Antibody Fv substitutions against a Streptococcus dysgalactiae AMP-binding protein

The target was an AMP-binding protein from Streptococcus dysgalactiae, possibly a single domain of it. The site combined a loop and an exposed strand near the C-terminal end with neighbouring helices and loops, offering backbone hydrogen bonds, polar side chains and hydrophobic patches. All structures and shifts in binding described here came from computation, and none was checked by experiment.

Target sequence: MAIDVTSLYNRRRDNRWDRVSVGDFLERVTYSYPNKEAIVAYEGAYAYQDFARLTYQEAENAANQFANSLLATGLERGDRVLLYCDNSSEAMIAKLGIAKAGLVVVPVNTMVALDVTAHIIELTEPKFVLADAEHVSTISGLLNEKGIEINVVIPLVEKFQMIVKILRLF

Starting Fv: VH: EVQLVQSGAEVKKPGESLKISCRGSGYTFTSFPIGWVRQMPGKGLEWMGIIIVSSSYTRYSPSFQGQVTISADKSINTAYLQWSSLKASDTAMYYCARINLARVVGLNENTYWGQGTLVTVSS VL: DIQMTQSPSSLSASVGDRVTITCRASQSILISLNWYQQKPGKTPKLLIYAASFLASGVPSRFSGSGSGTDFTLTISSLQPEDFATYYCQQRYSKFLYSFGQGTKVEIK

Computed backbone of the complex, before any changes:
């Protein structure tokens, strides 16, 4: 499958900005300020050194790559993806990529009670869970205990680039 | 490590009841579902159903609904597959398998199977 | 329920050949597909999970691909120990994990 997410976004909007999507907004800002820093993370808020400081162009490129990887799995517009990650540059890029793919991110704070997390999963029926490596055991235990089957993709395992590569192999 | 050990081969006549077992060890038994798979002689693998051990919730494939009962005894880490009245067409190999509902992409994965229980039903 | 159709039902190939087995789902299962190998008299062995990821200890000559409805298992250079029957299984339909009919690989 060779779908480019940039072709999926509607870039023609009226001049009132009341309905600009997040992905469309990022593209417009990146066009104007490609080399300005967009994401600057403190120590512990990134897994890859390259993600400590990202320009708008770098964030745009990473988000597009992630979005293309998600669509290659067969996900369709409006499908939900649960994000079970701590805040990080990689999690921010994942959120942007999900939006650019026309998917719906369901962010869940990893400190929320597990019963609440299970309820959110049952209510939103996500197609995938994106989980930090350190939270995989916790989410896996919950899924098995509650009888919820879902693919758990580690977007931050060993580095963000590895996760994108894994998704592209689909 | 993780092992699923099934009860021994059975030779039965049509109409008899039967309960075969699958004992789990090397892990917390209530933390993973157990699934059952049938393989008739010379035929392929067929999914029969599953039990969520922690809650005793079961779900059966339509062709097995009402034909078998899946259960578990948490106190002895054992899952069961049971017939109230065997038919000759129940002659098959039966496998249990430990199911991980969290399919973790990006780590090595394996599935754990019991060794199989051969059930022969003939008059 | 989701029906899984494998093809071919059997094949014969020589050691060293590239072998391709396909599996088609009656509806999209995204990447929720496993491949198993079963040798005569043995329990099934997981080869591939999530369509394309090798299970622990599986030789790199095995690979899987596909998403949605069409999936492929490839053996890049067939070995004598690869004589077996191969099954796909979908893991998308909650608790109803149907198998394909199987593909028997015979080595000439």
């Amino acid at each position: 499958m060779a779908i480019d997410v940039t072709s999926l976004y509607n870039r023609r909007r009226d001049n009132r900005w009341d309905r600009v999507s997040v992905g469309d907004f990022l593209e417009r800002v990146t066009y104007s300020y490609p080399n300005k820093e967009a994401i600057v993370a403190y120590e512990g808020a990134y897994a890859y050194q390259d993600f400590a400081r990202l320009t708008y162009q770098e964030a745009e490129n990473a988000a597009n790559q992630f979005a293309n990887s998600l669509l290659a799995t067969g996900l369709e517009r409006g499908d939900r993806v649960l994000l079970y990650c701590d805040n990080s540059s990689e999690a921010m890029i994942a959120k942007l990529g999900i939006a650019k793919a026309g998917l719906v991110v369901v962010p869940v704070n990893t400190m929320v009670a597990l019963d609440v997390t299970a309820h959110i999963i049952e209510l939103t029926e996500p197609k995938f869970v994106l989980a930090d490596a350190e939270h995989v055991s916790t989410i896996s235990g919950l899924l098995n205990e509650k009888g919820i089957e879902i693919n758990v993709v580690i977007p931050l395992v060993e580095k963000f680039q590895m996760i994108v590569k894994i998704l592209r192999l689909f | 490590e993780v092992q699923l050990v099934q009860s021994g081969a059975e030779v039965k006549k049509p109409g008899e009841s039967l309960k075969i077992s699958c004992r789990g060890s090397g892990y917390t038994f209530t933390s993973f579902p157990i699934g059952w798979v049938r393989q008739m002689p010379g035929k392929g693998l067929e999914w029969m159903g599953i039990i969520i051990v922690s809650s005793s919730y079961t779900r059966y494939s339509p062709s097995f609904q009402g034909q078998v009962t899946i259960s578990a005894d948490k106190s002895i880490n054992t899952a069961y597959l049971q017939w109230s009245s065997l038919k000759a067409s129940d002659t098959a190999m039966y496998y249990c398998a430990r199911i991980n509902l969290a399919r973790v992409v990006g780590l090595n994965e394996n599935t754990y199977w019991g060794q199989g229980t051969l059930v022969t039903v003939s008059s | 329920d989701i029906q899984m159709t494998q093809s071919p039902s059997s094949l014969s190939a020589s050691v060293g050949d590239r072998v391709t087995i396909t599996c088609r789902a009656s509806q999209s299962i995204l990447i929720s597909l496993n491949w198993y190998q079963q040798k005569p008299g043995k329990t099934p062995k997981l080869l591939i999970y999530a369509a394309s990821f090798l299970a622990s200890g599986v030789p790199s000559r095995f690979s899987g691909s596909g998403s949605g409805t069409d999936f492929t298992l490839t053996i890049s250079s067939l070995q004598p120990e690869d004589f077996a029957t191969y099954y796909c299984q979908q893991r998308y339909s909650k608790f109803l994990y149907s198998f394909g009919q199987g593909t028997k690989v015979e080595i000439k």

Numbering runs sequentially along each chain and follows no antibody scheme. Binder residues are marked VH or VL. At the start, VH CDR-H3 lay along target residues 150 to 153, while VL CDR-L1 covered a patch around target T73, L75 and F128. Each mutant was made from, and compared with, the template, meaning the best design up to that point.

The first mutant was VL L30I+F95A. VL L30 had rested against target G74, L75, K127 and F128, and VL F95 against target G147. Predicted affinity was higher, and the mutant became the template. VL I30 covered much the same patch, trading target G74 for T73. The backbones of VL A95 and K94 formed hydrogen bonds to target E149, which lost its salt bridge to VL R91. Removing the ring may have let CDR-L3 settle against E149, though neither substitution was tested alone.

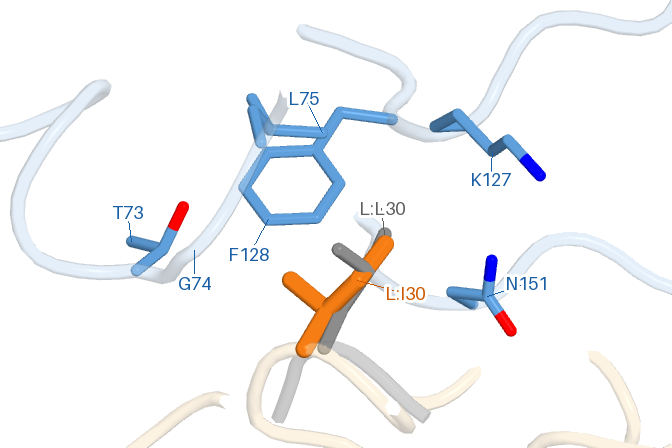
VL L30I near target T73, L75, K127 and F128, with the old side chain in gray, the new one in orange and target residues in blue. Only one of the repeated predictions is pictured each time, with dashes for its possible hydrogen bonds; some don't hold up in repeat predictions, and the text doesn't count them.

VH N100Q + VL I31Q replaced an asparagine hydrogen-bonded to target N144 and an isoleucine lying on target T73 and F128. Predicted affinity fell steeply. The pose moved, VH Q100 only grazed N144, and VL Q31 ended up against target R168. The longer amide probably fitted the hydrogen bond poorly, and the hydrophobic patch lost a matching partner. Either could have displaced the Fv.

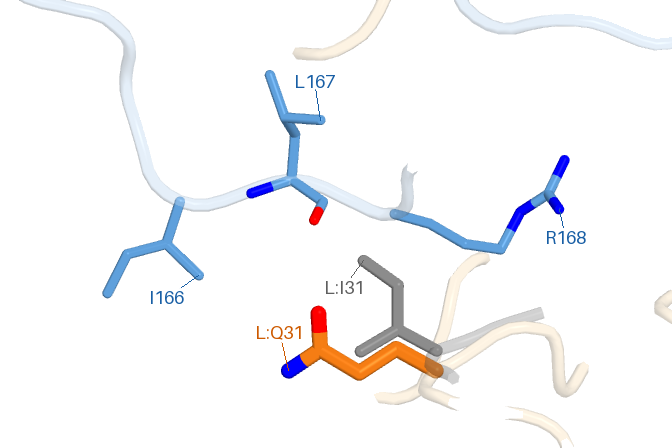
VL I31Q near target I166, L167 and R168, with the old binder superposed on the new pose.

VH N110E+T111P changed CDR-H3 residues that had no lasting contact with the target. Predicted affinity was essentially unchanged, and the template was kept. The new residues also stayed clear of the target, which probably explains why a charge and a proline were tolerated.

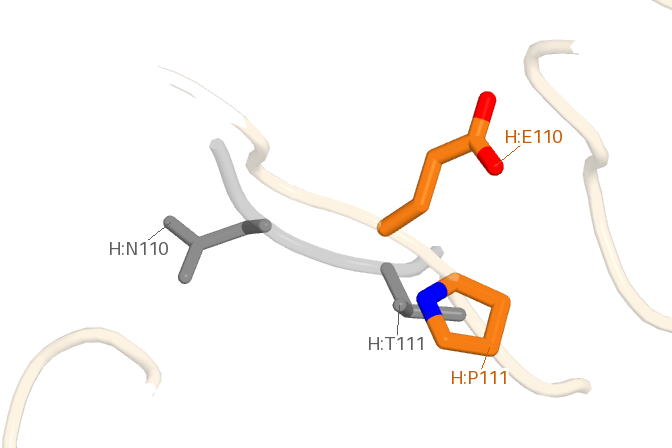
VH N110E+T111P, with no target residue near enough to draw.

In VH P33V + VL Y92K, the proline had sat against target N144 and the tyrosine had hydrogen-bonded to target K127. The mutant had much lower predicted affinity. VH V33 scarcely reached N144, VL K92 found no stable partner, and VL I30 and S67 lost contacts around target A72, T73 and F128. Repulsion between the new lysine and K127 was one plausible cause, and loss of the proline's rigid fit another.

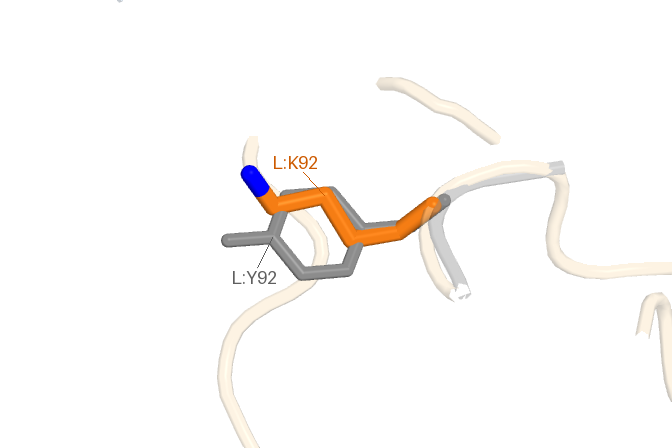
VL Y92K, with the old binder superposed on the new pose and no target residue within drawing range.

VH R103L + VL I30L replaced an arginine that by then only brushed target residues 149 to 152, and restored the original leucine where VL I30 had touched target T73, L75, K127 and F128. Predicted affinity rose, and both substitutions were carried forward. VH L103 paired its backbone with those of target N151 and V153, although VH A102 and V104 lost contacts with target V136, S140 and L143. Since the new bonds involved the main chain, leucine may have helped by letting the loop align with the strand.

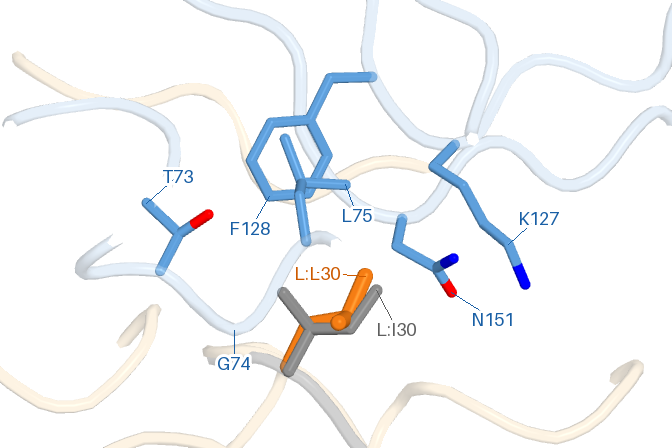
VL I30L beside target G74, L75, K127 and F128.

VH G106I + VL L30Y altered a glycine in marginal contact with target K159 and M162, along with the leucine on the target L75 and F128 patch. A large drop in predicted affinity followed. VH I106 hardly touched target P155, and VL Y30 kept G74, L75 and K127 but lost F128. The ring may have been too large for the patch, or CDR-H3 may have needed the flexibility of glycine.

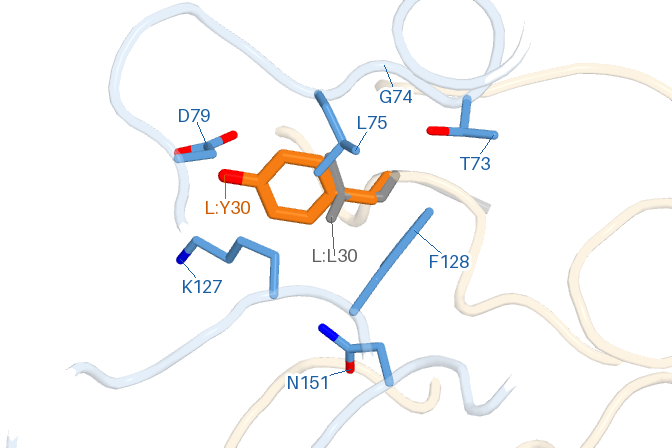
VL L30Y among target G74, L75, K127 and F128.

For VL S52F+R91S, the serine had no consistent target contact and the arginine only skimmed target N151. Predicted affinity was lower. VL F52 reached target F170, while VL S91 remained at the fringe of target E149 and N151. The contacts did not explain the decline, although the arginine may have supported its loop or offset the charge of E149.

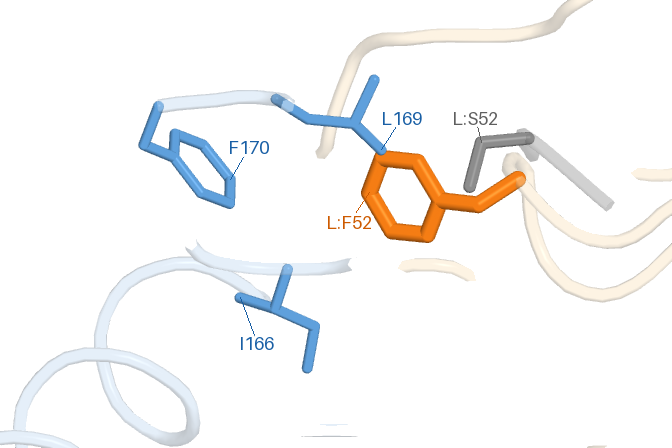
VL S52F near target I166, L169 and F170.

VH G106A + VL S93E changed the glycine near target K159 and M162 and a serine in slight contact with target E149. This pair lowered predicted affinity. VH A106 met target P155, but VH V105 lost target I154, and VL E93 put a negative charge near E149 without making a firm contact. Charge repulsion was a possible cause. Both replacements of VH G106 had now accompanied losses, consistent with a preference for glycine.

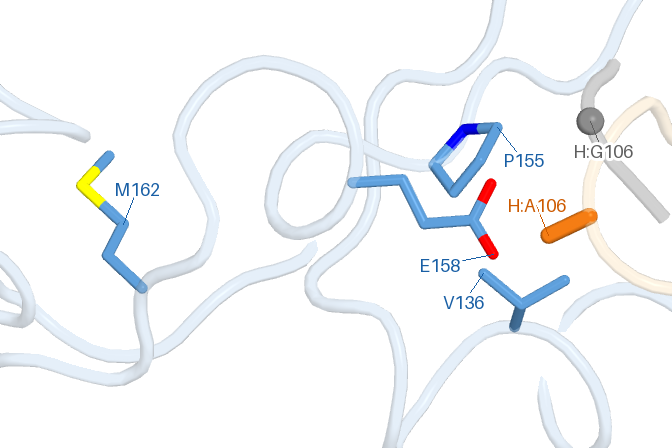
VH G106A near target V136, P155 and M162.

VH V104I + VL L30I involved a valine loosely adjoining target V136, S140 and V153, and the leucine against target G74, L75, K127 and F128. Predicted affinity stayed about level, so the template stood. VH I104 reached target S140, and VL I30 added target T73. Leucine and isoleucine appeared roughly interchangeable at VL 30, which suggested that VL F95A and VH R103L had driven the earlier gains.

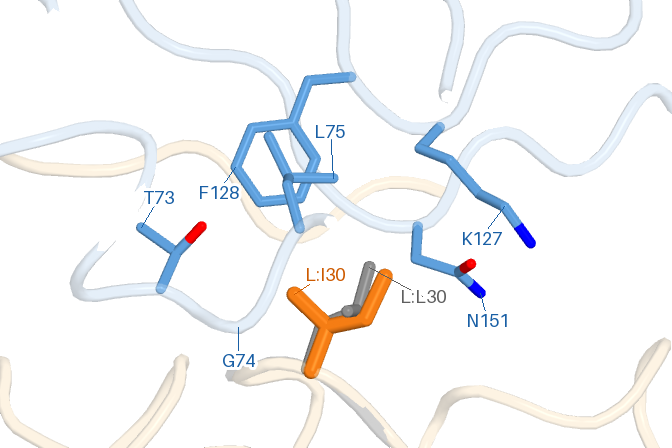
VL L30I beside target T73, G74, L75, K127 and F128.

In VH A102Y + VL I31D, the alanine had touched target V153 and the isoleucine target T73, F128 and V152. Predicted affinity was far lower. No reliable pose emerged, so new contacts could not be assigned. The tyrosine probably lacked room between the target helix and strand, and aspartate would have been costly to bury against a hydrophobic surface.

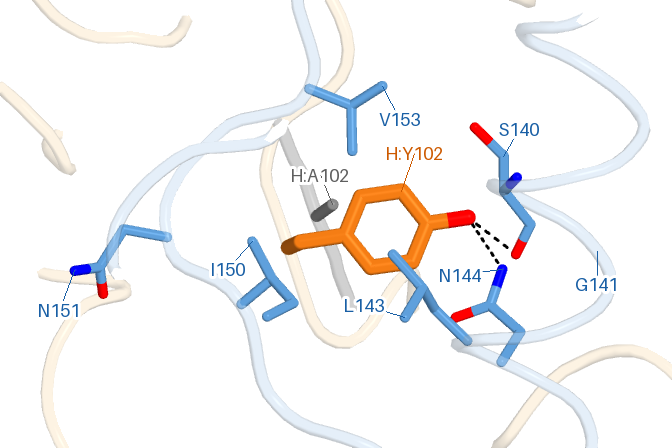
VH A102Y with target S140, L143, N144, I150 and V153.

VH S31D + VL S32V replaced one serine at the edge of target N144 and another lying against target N151. The result was lower predicted affinity. VH D31 made only faint contact with target N144 and E145. VL V32 still met N151, but VL Y92 lost that residue and VL K94 lost its backbone bond to target E149. An acid near E145 may have been unfavorable, or the branched valine may have crowded N151.

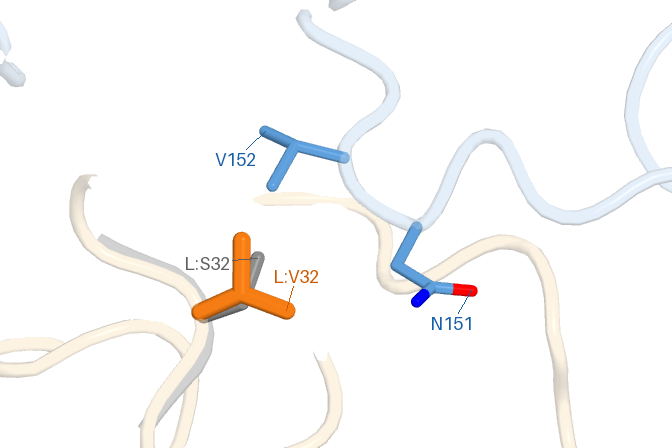
VL S32V next to target N151 and V152.

VH V105I + VL Y92N changed a valine that was backbone-paired with target V153 and touched I154, and a tyrosine that hydrogen-bonded to target K127 and leaned on N151. Predicted affinity came out higher, making this the new template. VH I105 kept the backbone pairing and now contacted target V152 and I166. VL N92 and S32 both hydrogen-bonded to target N151, although VL Y97 lost its bond to target E149. Fuller hydrophobic packing and small polar partners for N151 probably helped, but their contributions could not be separated.

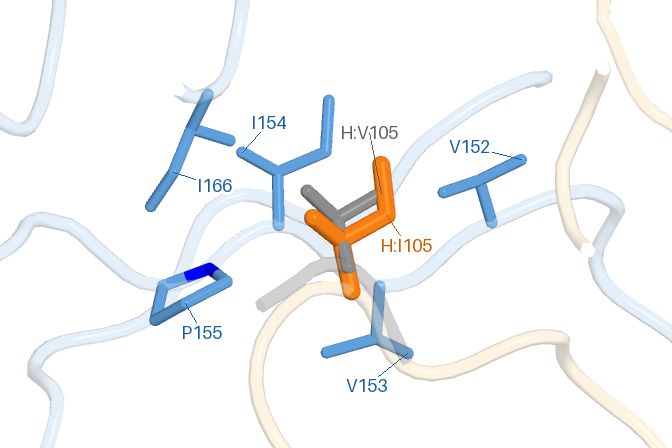
VH V105I among target V152, V153, I154 and I166.

With VL I31N+S52G, the isoleucine had again been on target T73, F128 and V152, and the serine just within reach of target R168. Predicted affinity dropped sharply. The Fv repositioned, with VL N31 against target L169 and VL G52 still marginal. VH L103 lost its backbone pairing with target N151, and VH R59 its salt bridge to target E149. Every polar replacement of VL I31 had accompanied a displaced or uncertain pose, suggesting a hydrophobic anchor, though none was tested alone.

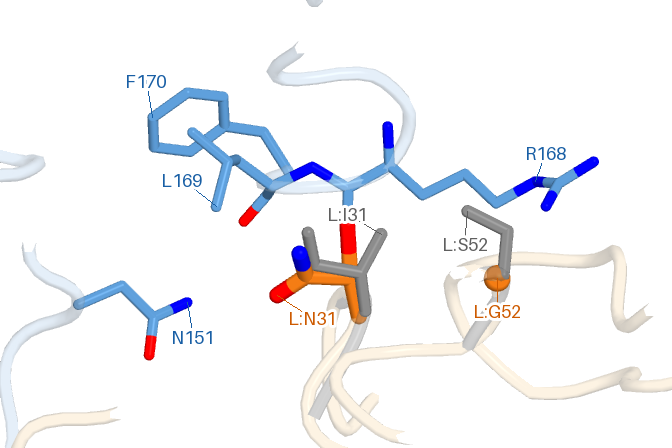
VL I31N+S52G near target R168, L169 and F170, with the old binder superposed on the new pose.

VH I99T+A102W replaced an isoleucine that grazed target N144 and an alanine seated against target I150. The mutant was far lower in predicted affinity and could not be placed on the target with confidence. As with tyrosine earlier, a large ring at VH 102 probably did not fit, although the threonine could also have disturbed the loop.

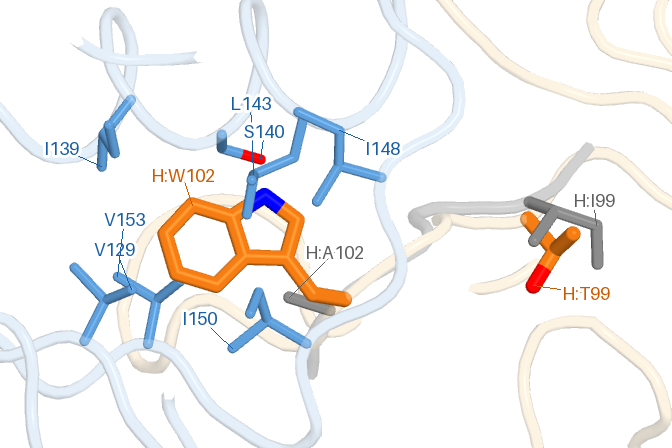
VH I99T+A102W laid onto the earlier design's pose, near target S140, L143, I148 and I150.

VH S31Y + VL S32K exchanged the serine bordering target N144 and the serine hydrogen-bonded to target N151. Predicted affinity decreased markedly. VH Y31 reached target E145, while VL K32 lay against target V152 without the bond to N151. VL I31 lost V152, and the salt bridge from VH R59 to target E149 disappeared. Together with the valine result, this suggested little room at VL 32, although VH 31 had changed in both mutants.

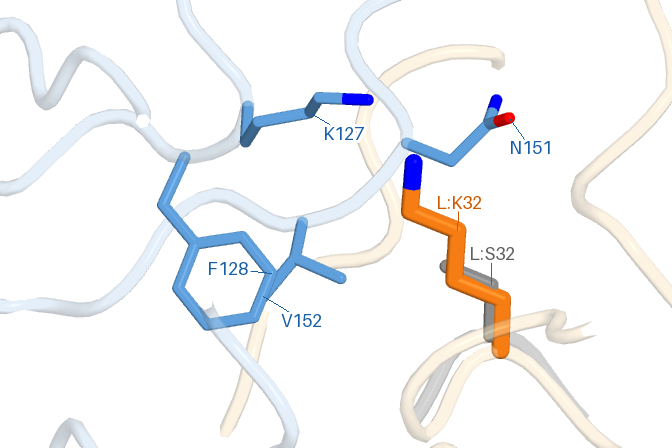
VL S32K near target K127, F128, N151 and V152.

The best design overall carried VH R103L+V105I and VL Y92N+F95A. Its predicted affinity was much higher than that of the starting Fv, and its interface was modelled with confidence.

Final Fv: VH: EVQLVQSGAEVKKPGESLKISCRGSGYTFTSFPIGWVRQMPGKGLEWMGIIIVSSSYTRYSPSFQGQVTISADKSINTAYLQWSSLKASDTAMYYCARINLALVIGLNENTYWGQGTLVTVSS VL: DIQMTQSPSSLSASVGDRVTITCRASQSILISLNWYQQKPGKTPKLLIYAASFLASGVPSRFSGSGSGTDFTLTISSLQPEDFATYYCQQRNSKALYSFGQGTKVEIK

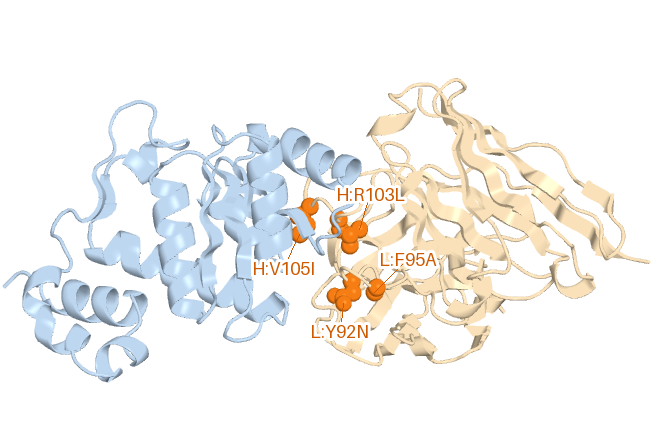
The whole final complex, with the target in pale blue, the binder in pale orange and side chains that differ from the start as orange spheres.

The predictions favored a CDR-H3 that paired its backbone with target N151 and V153, with aliphatic residues at VH 101, 103 and 105, a small residue at VH 102 and glycine at VH 106. On the patch around target T73, L75 and F128, they favored leucine or isoleucine at VL 30 and isoleucine at VL 31. Target N151 was best matched by small hydrogen-bonding residues, VL S32, N92 and S93, and target N144 by VH N100 and P33. Target E149 accepted a salt bridge from VH R59 and a backbone bond from VL K94, whose side chain paired with target E125, while alanine was preferred to phenylalanine at VL 95.

With the caveat that substitutions always came in pairs, the predictions argued against aromatic rings at VH 102 or VL 30, polar residues at VL 31, added bulk at VL 32 or VH 106, and like charges beside target K127, E145 or E149.